Interviewer: The target is a bacterial HEPN domain-containing protein: MNRGLDWLGQARRDLAHAEHAARGGHFEWAAFAAHQAAEKAVKGLLLGLGGEGWGQSVLRLLEGLQERLDVPPALLDAARRLDRHHILARYPNGCPAGLPSEYCTERDAVEAIADARAIVEFCERAFPRP

The starting antibody Fv is: VH: QVQLVQSGAEVKKPGSSVKVSCKASGGILKYIIIIWVRQAPGQGLEWMGRISLYKGTTNYAQKFQGRVTITADKSTTTAYMELSSLRSEDTAVYYCARDPFVVHLYYFLDWGQGTLVTVSS VL: DIQMTQSPSTLSASVGDRVTITCRASQSIDDGLAWYQQKPGKAPKLLIYKASSLQSGVPSRFSGSGSGTEFTLTISSLQPDDFATYYCQQGLSPPYTFGQGTKLEIK

This is the structural model for those sequences.
Amino acid sequence: MNRGLDWLGQARRDLAHAEHAARGGHFEWAAFAAHQAAEKAVKGLLLGLGGEGWGQSVLRLLEGLQERLDVPPALLDAARRLDRHHILARYPNGCPAGLPSEYCTERDAVEAIADARAIVEFCERAFPRP
Amino acid sequence: QVQLVQSGAEVKKPGSSVKVSCKASGGILKYIIIIWVRQAPGQGLEWMGRISLYKGTTNYAQKFQGRVTITADKSTTTAYMELSSLRSEDTAVYYCARDPFVVHLYYFLDWGQGTLVTVSS
Amino acid sequence: DIQMTQSPSTLSASVGDRVTITCRASQSIDDGLAWYQQKPGKAPKLLIYKASSLQSGVPSRFSGSGSGTEFTLTISSLQPDDFATYYCQQGLSPPYTFGQGTKLEIK
């Protein structure tokens, strides 16, 4: 139980980091941090429910929860977008020649942060109460 | 820790039905999935089906489709497994268990004590 | 249905021995394998999940390995409490089938 809450706390810190990086114009870092926030939030929820999940795909982690709770379709869409941003933002060779910043815009960062916030909030609402 | 307590042993005639209960307590129970497994004398373990407590959805092994019904009562956190048209080969210990939430993989962590069902004329 | 085949069916060993039990799947199950211990009159107890992950509270002398179609359970130094029947189980695809079991007996 406490470890799940620790993961949610870390997710909130990553979300704050994403917002700071976006204000600083570091859009690829913002998208990466947003993905990390969502991933940690879902893993935190899984720990709170007495389980665990593996890997970095937010989509696969949320799909694993669907057997137990109602995961809104919009969050699955958000996870798909975040998983795509994570690949592009993390690896400079996600494009043939350039740094990830050439392919990650302010709009991409804002969308990633909004997607991550929605997932974090869902995980916080679904987290079991004592 | 989640604890599962099952109803007591039963002796049944061929053609009848049996309903075994499995009450969950302790731990976090809202989203629990209860699964059913049986073990005939001298044989291995056989998965029968499962129910999500929150969603009420069920999945059954094809072998038991049409004969097994799994239900739950959320207010008492109790799952029920009913097996109909009993035959002598249905004699087994019936277990309920909880999966440990390893996403996309299914294992059986907390087990009930088992319920012996004997089908004889 | 994915068939799970254990070997050996019976294994005699002494306290302190290292023992290995093998489980083979009829098709790849990636790392989707669990191992259970069962004593007479008791429910199975989960030992290993995801092929090699040790369940909380299980002694470190138990270990699991393998992927795909071939898996092993190893007990590095048998203790008296370890004489029981052991089952493997695939958790990837329904029906979640079990091996026939391996009875570990005191020599």

Designer: Every structure and binding effect discussed here is a computational prediction, not a measurement.

Interviewer: Numbering each chain sequentially, what does heavy-chain p.Phe101Glu do?

Designer: It is expected to reduce affinity sharply. In CDR-H3, Phe101 rests against target Leu49, Gly51 and Arg68 and forms a backbone-to-backbone hydrogen bond with target Glu52. With glutamate, no reliable binding mode emerges, perhaps because a charge suits this partly nonpolar patch poorly. The starting design remains the baseline, the best so far, on which each new design is built.

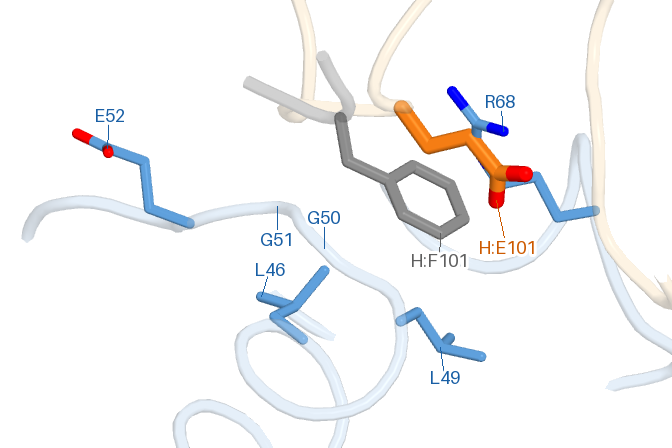
Heavy-chain p.Phe101Glu is shown with the old side chain gray, the new one orange, and target residues, including Leu49, Glu52 and Arg68, blue. Dashes in these pictures mark polar contacts in a single prediction; only those that persist from model to model count as bonds in the text.

Interviewer: What about light-chain p.Ser93Lys?

Designer: It is predicted to be tolerated, without gain. Neither residue keeps a steady contact with the target from this CDR-L3 position, and serine stays.

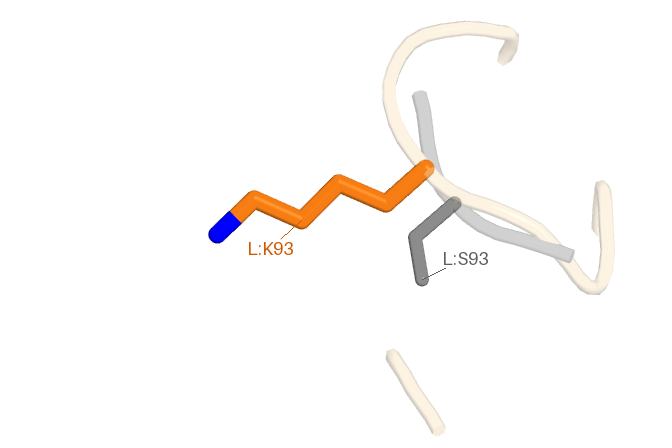
Light-chain p.Ser93Lys has no target residue near enough to draw.

Interviewer: And heavy-chain p.Tyr106His with light-chain p.Leu92Thr?

Designer: The pair scores below the baseline and is dropped. Heavy-chain Tyr106, in CDR-H3, touches and hydrogen-bonds to target Glu67, whereas histidine holds no steady contact. Light-chain position 92 has none before or after.

Elsewhere in the heavy chain, His104 loses target Glu63, while Lys55 gains a salt bridge to target Asp70, Arg98 a hydrogen bond to the target Gly50 backbone, and Leu105 contact with target Trp54. These gains apparently fail to compensate, but neither mutation can be blamed alone.

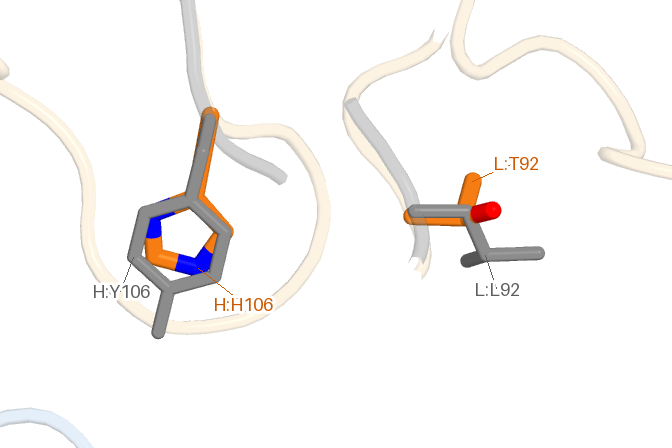
Heavy-chain p.Tyr106His and light-chain p.Leu92Thr appear with no target residue close enough to draw.

Interviewer: How do heavy-chain p.Tyr31Asp and p.His104Met fare together?

Designer: They are predicted to be very damaging. Tyr31, in CDR-H1, lies against target Leu49, Arg68 and Leu69, and its backbone hydrogen-bonds to that arginine. His104, in CDR-H3, contacts target Arg60 and Glu63 and bonds to the former's backbone. The variant cannot be placed confidently, and losing either ring could be responsible.

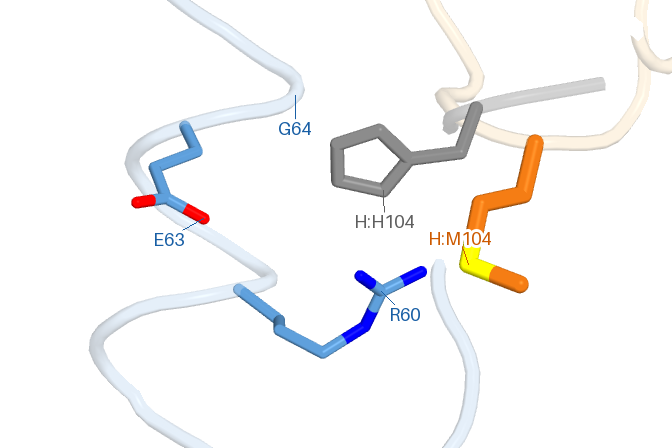
Heavy-chain p.His104Met is shown beside target Arg60, Glu63 and Gly64.

Interviewer: What happens with heavy-chain p.Ile28Asn?

Designer: It scores level with the baseline and is not kept. Ile28, in CDR-H1, leans on target Pro128, which asparagine only grazes. That hydrophobic contact seems to contribute little.

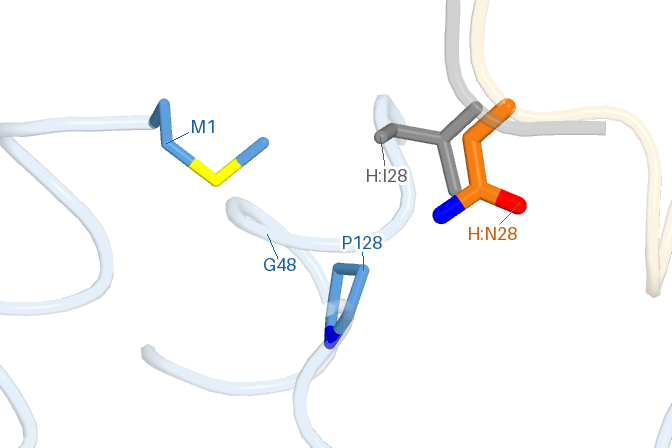
Heavy-chain p.Ile28Asn appears with target Met1, Gly48 and Pro128.

Interviewer: And heavy-chain p.Asp99Glu plus p.Phe101Leu?

Designer: They are predicted to impair binding severely. In the baseline's CDR-H3, Asp99 forms a salt bridge with target Arg68, and Phe101 lies against the same arginine. The variant has no dependable pose, although charge and hydrophobicity are conserved. Reach or shape may therefore matter at one or both positions.

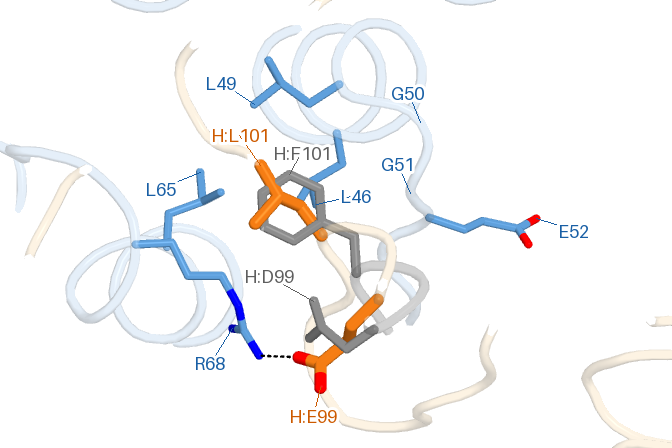
Heavy-chain p.Asp99Glu and p.Phe101Leu are drawn with target residues including Leu49, Leu65 and Arg68.

Interviewer: What does heavy-chain p.Lys55Asp do?

Designer: It scores far below the baseline. Lys55, in CDR-H2, hydrogen-bonds to the target Gln66 backbone and lies along target Arg68 and Leu69. Aspartate yields no convincing complex. It is shorter, cannot donate that side-chain bond, and may be repelled by target Glu67 and Asp70.

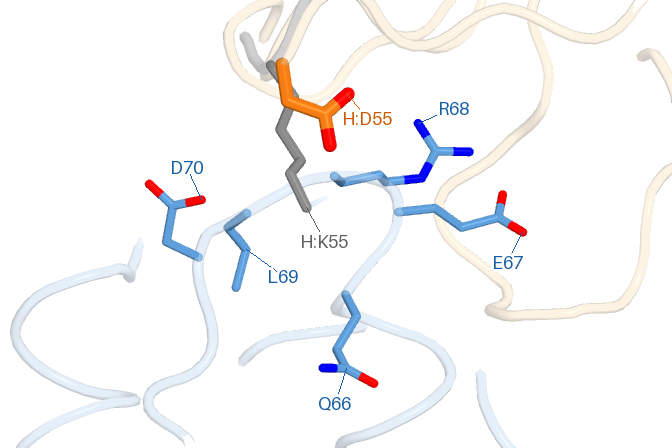
Heavy-chain p.Lys55Asp is shown with target Gln66 through Asp70.

Interviewer: How about heavy-chain p.Ile32Ala with p.Tyr54His?

Designer: Affinity is expected to stay about the same, so the baseline holds. In CDR-H1, alanine gives up Ile32's faint touch on target Arg68. In CDR-H2, Tyr54 sits against target Leu69, while histidine only brushes target Arg68, Leu69 and Asp70. Heavy-chain Tyr106 also loses its packing against target Glu67. These contacts appear to have some slack.

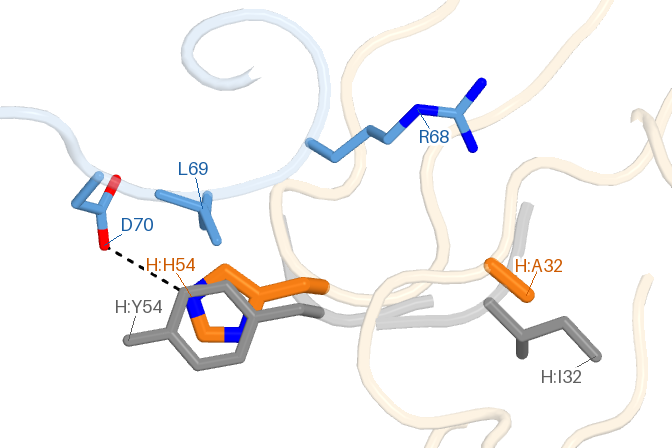
Heavy-chain p.Ile32Ala and p.Tyr54His appear with target Arg68, Leu69 and Asp70.

Interviewer: What is the prediction for heavy-chain p.Phe101Asn?

Designer: It is expected to reduce affinity greatly. A small polar amide replaces the ring that covers target Leu49, Gly51 and Arg68, and no trustworthy pose results. Asparagine is neutral, so lost aromatic bulk is a likelier common explanation for this and the glutamate result than charge.

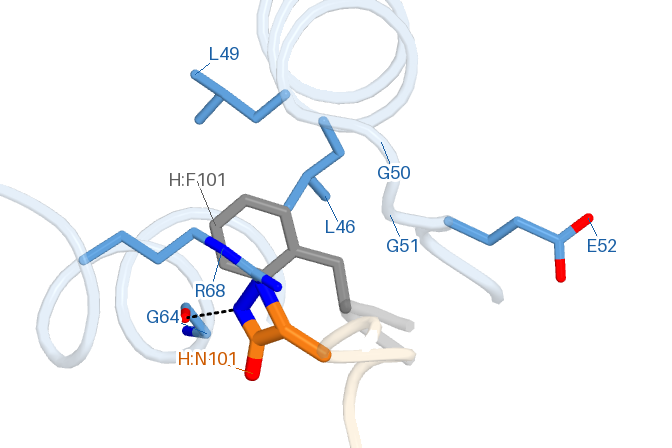
Heavy-chain p.Phe101Asn is drawn among target residues including Leu46, Leu49 and Arg68.

Interviewer: And heavy-chain p.Ser52Asp together with p.Val103Arg?

Designer: That design is predicted to be highly damaging. Ser52, in CDR-H2, hydrogen-bonds to the target Glu67 backbone. Val103, in CDR-H3, nestles against target Leu46 and Gly53 and pairs backbones with target Glu52. The variant's placement is uncertain. Aspartate may be repelled by target Glu67, or arginine may not fit valine's nonpolar site, but the effects are not separated.

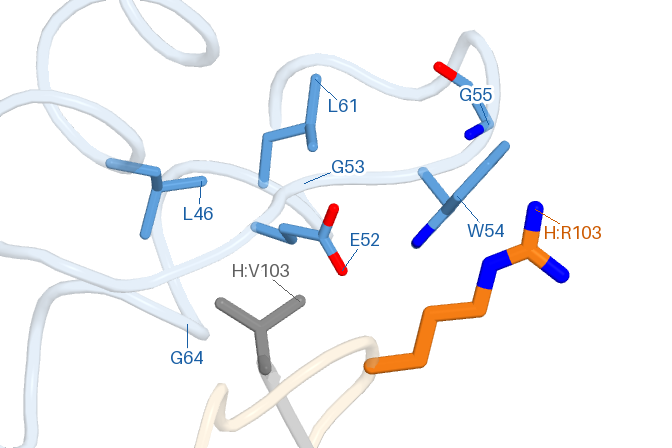
Heavy-chain p.Val103Arg is shown with target residues including Leu46, Glu52 and Gly53.

Interviewer: What about heavy-chain p.Asp99Tyr combined with p.Phe101Asn?

Designer: It scores far below the baseline. Both the salt bridge and the ring that engage target Arg68 are replaced, leaving no credible pose. Since p.Phe101Asn is already very damaging alone in the predictions, this says little about the tyrosine.

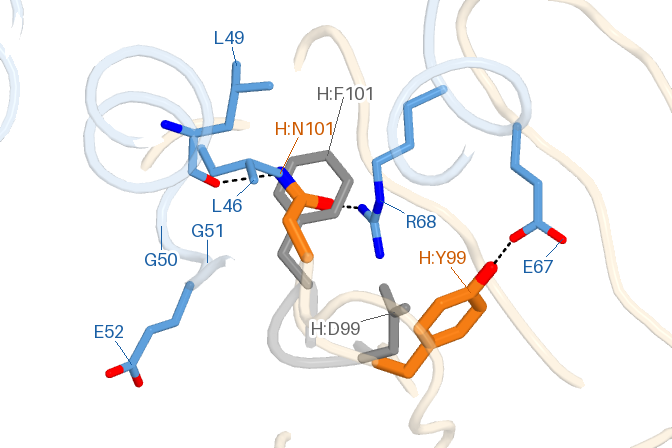
Heavy-chain p.Asp99Tyr and p.Phe101Asn appear with target residues including Leu49, Glu67 and Arg68.

Interviewer: How does heavy-chain p.Tyr31Phe do?

Designer: It is predicted to be tolerated, but offers no advantage and is not adopted. Phenylalanine preserves the contacts with target Leu49, Arg68 and Leu69, including the backbone hydrogen bond, which suggests the hydroxyl is dispensable. Meanwhile, heavy-chain His104 gains a hydrogen bond to the target Gly64 backbone, and heavy-chain Ile28 loses target Pro128.

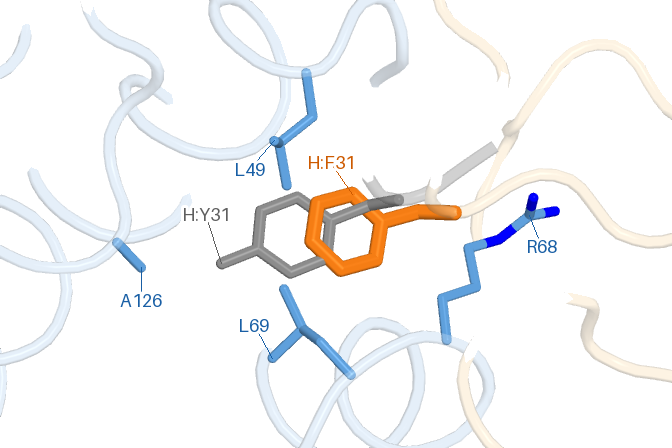
Heavy-chain p.Tyr31Phe is drawn beside target Leu49, Arg68, Leu69 and Ala126.

Interviewer: And heavy-chain p.Ile33Lys?

Designer: This mutation is predicted to impair binding heavily. Ile33, in CDR-H1, presses against target Arg68, and with lysine no reliable complex emerges. Putting a positive charge beside that arginine plausibly turns packing into repulsion.

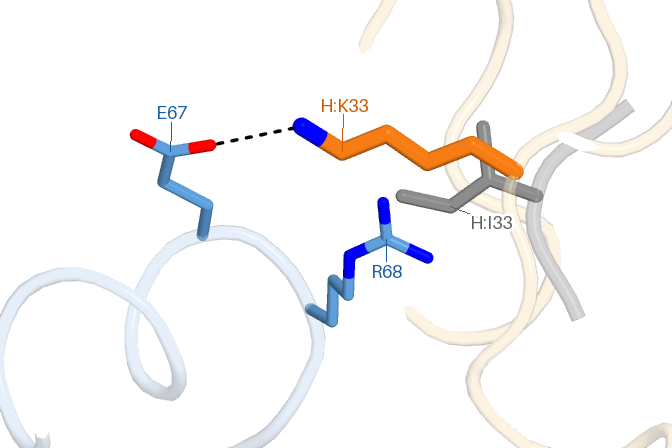
Heavy-chain p.Ile33Lys is shown with target Glu67 and Arg68.

Interviewer: What comes of heavy-chain p.Ile28Leu with p.Tyr54Phe?

Designer: They score about even with the baseline, which is still the starting design. Leucine keeps target Pro128 and adds target Leu49, while phenylalanine meets target Leu69 as tyrosine does. The extra contact brings no evident benefit.

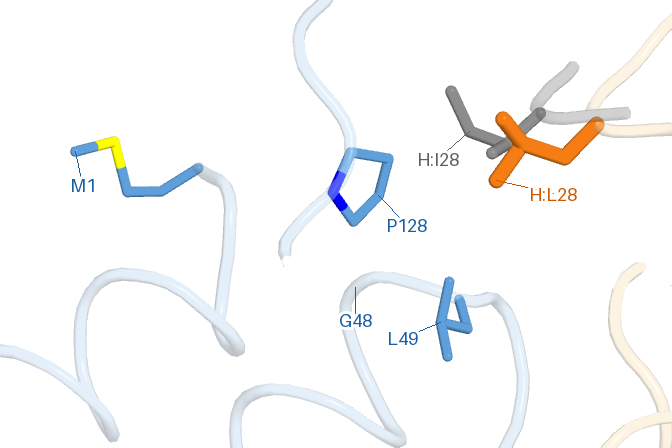
Heavy-chain p.Ile28Leu appears with target Met1, Gly48, Leu49 and Pro128.

Interviewer: And heavy-chain p.Tyr54Phe with p.Pro100Lys?

Designer: This pair is expected to enhance affinity, and it becomes the baseline. Position 54 keeps its contact with target Leu69. In CDR-H3, Pro100 only skims target Gly50, Gly51 and Glu52, whereas lysine forms a salt bridge with that glutamate. The new charge pair is a plausible cause, though neither mutation is examined alone.

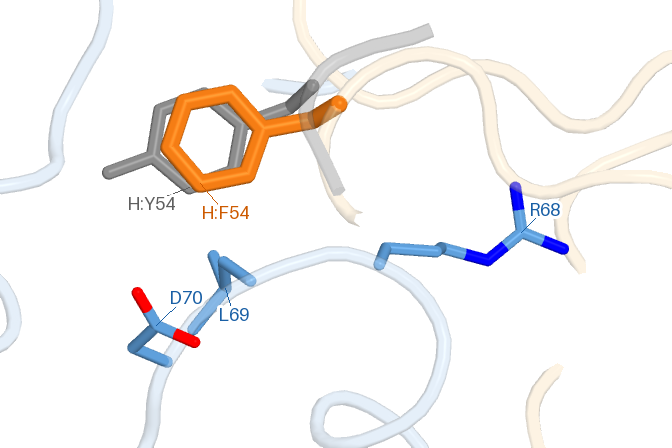
Heavy-chain p.Tyr54Phe is drawn with target Arg68, Leu69 and Asp70.

Interviewer: On that baseline, what does heavy-chain p.Val103Ile do?

Designer: It is predicted to be neutral, so valine stays. Both residues contact target Leu46, Gly53 and Gly64 and pair backbones with target Glu52. The site seems to accept an extra carbon without rewarding it.

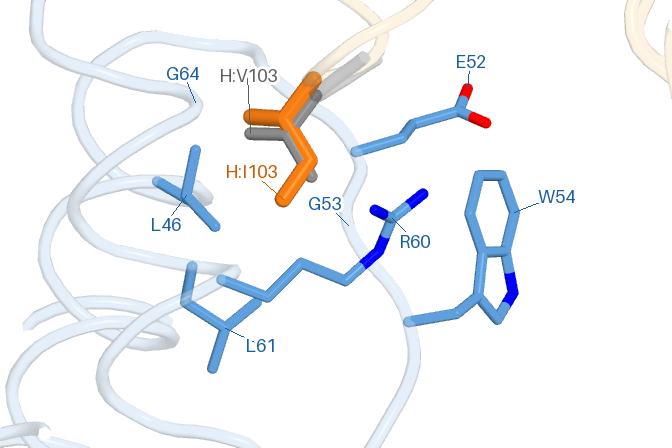
Heavy-chain p.Val103Ile is shown among target residues including Leu46, Glu52, Gly53 and Gly64.

Interviewer: What about heavy-chain p.Tyr106His by itself?

Designer: It is predicted to improve binding and is carried forward. Tyrosine hydrogen-bonds to target Glu67, which histidine hardly reaches. The heavy-chain Asp99 backbone gains a hydrogen bond to target Arg68, while heavy-chain Lys55 loses contact with target Glu67. These shifts do not clearly explain the gain. The earlier, lower-scoring design with this histidine also carries light-chain p.Leu92Thr and lacks heavy-chain Phe54 and Lys100, so the accompanying mutations seem to matter.

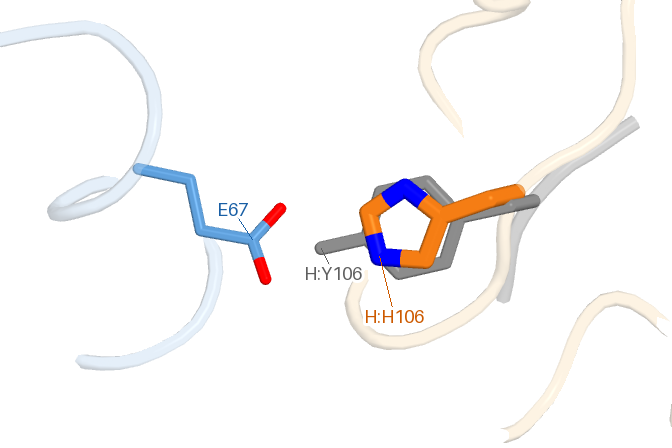
Heavy-chain p.Tyr106His appears beside target Glu67.

Interviewer: Which design is best overall?

Designer: The one carrying heavy-chain p.Tyr54Phe, p.Pro100Lys and p.Tyr106His, with the light chain unchanged. It scores far above the start, and its interface is predicted with moderate confidence.

Its sequence is: VH: QVQLVQSGAEVKKPGSSVKVSCKASGGILKYIIIIWVRQAPGQGLEWMGRISLFKGTTNYAQKFQGRVTITADKSTTTAYMELSSLRSEDTAVYYCARDKFVVHLHYFLDWGQGTLVTVSS VL: DIQMTQSPSTLSASVGDRVTITCRASQSIDDGLAWYQQKPGKAPKLLIYKASSLQSGVPSRFSGSGSGTEFTLTISSLQPDDFATYYCQQGLSPPYTFGQGTKLEIK

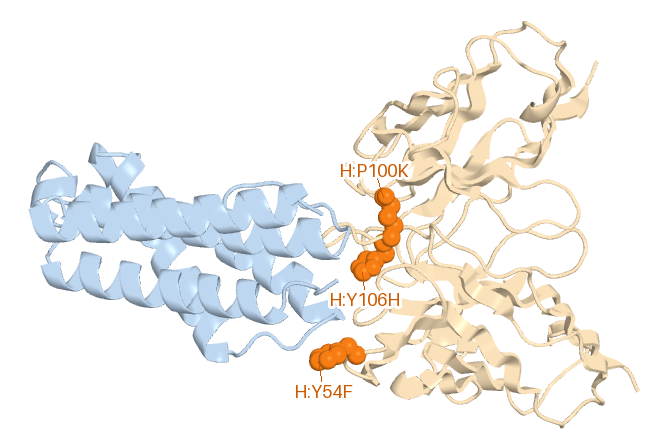
The whole final complex shows the target in pale blue and the binder in pale orange, with side chains that differ from the start as orange spheres.

Interviewer: What does this target want from a binder?

Designer: The predictions favor a heavy chain that surrounds target Arg68 and covers the neighboring leucines. That means phenylalanine at heavy-chain position 101, an aromatic ring at 31 with or without a hydroxyl, nonpolar isoleucine at 33, and a long, positive lysine at 55.

They also favor engaging target Glu52, through the backbones of heavy-chain Phe101 and Val103, a salt bridge from heavy-chain Lys100 and a hydrogen bond from light-chain Tyr49, which is never varied. Valine or isoleucine serves at heavy-chain position 103. Heavy-chain Ser52, Asp99 and His104 supply hydrogen bonds and seem worth keeping, although they are only ever mutated alongside another residue.

Heavy-chain positions 28 and 54 look more forgiving, and histidine is favored at 106 in the final background. What the predictions most clearly disfavor is glutamate or asparagine replacing heavy-chain Phe101, a positive charge at heavy-chain position 33, and a short acidic side chain at heavy-chain position 55.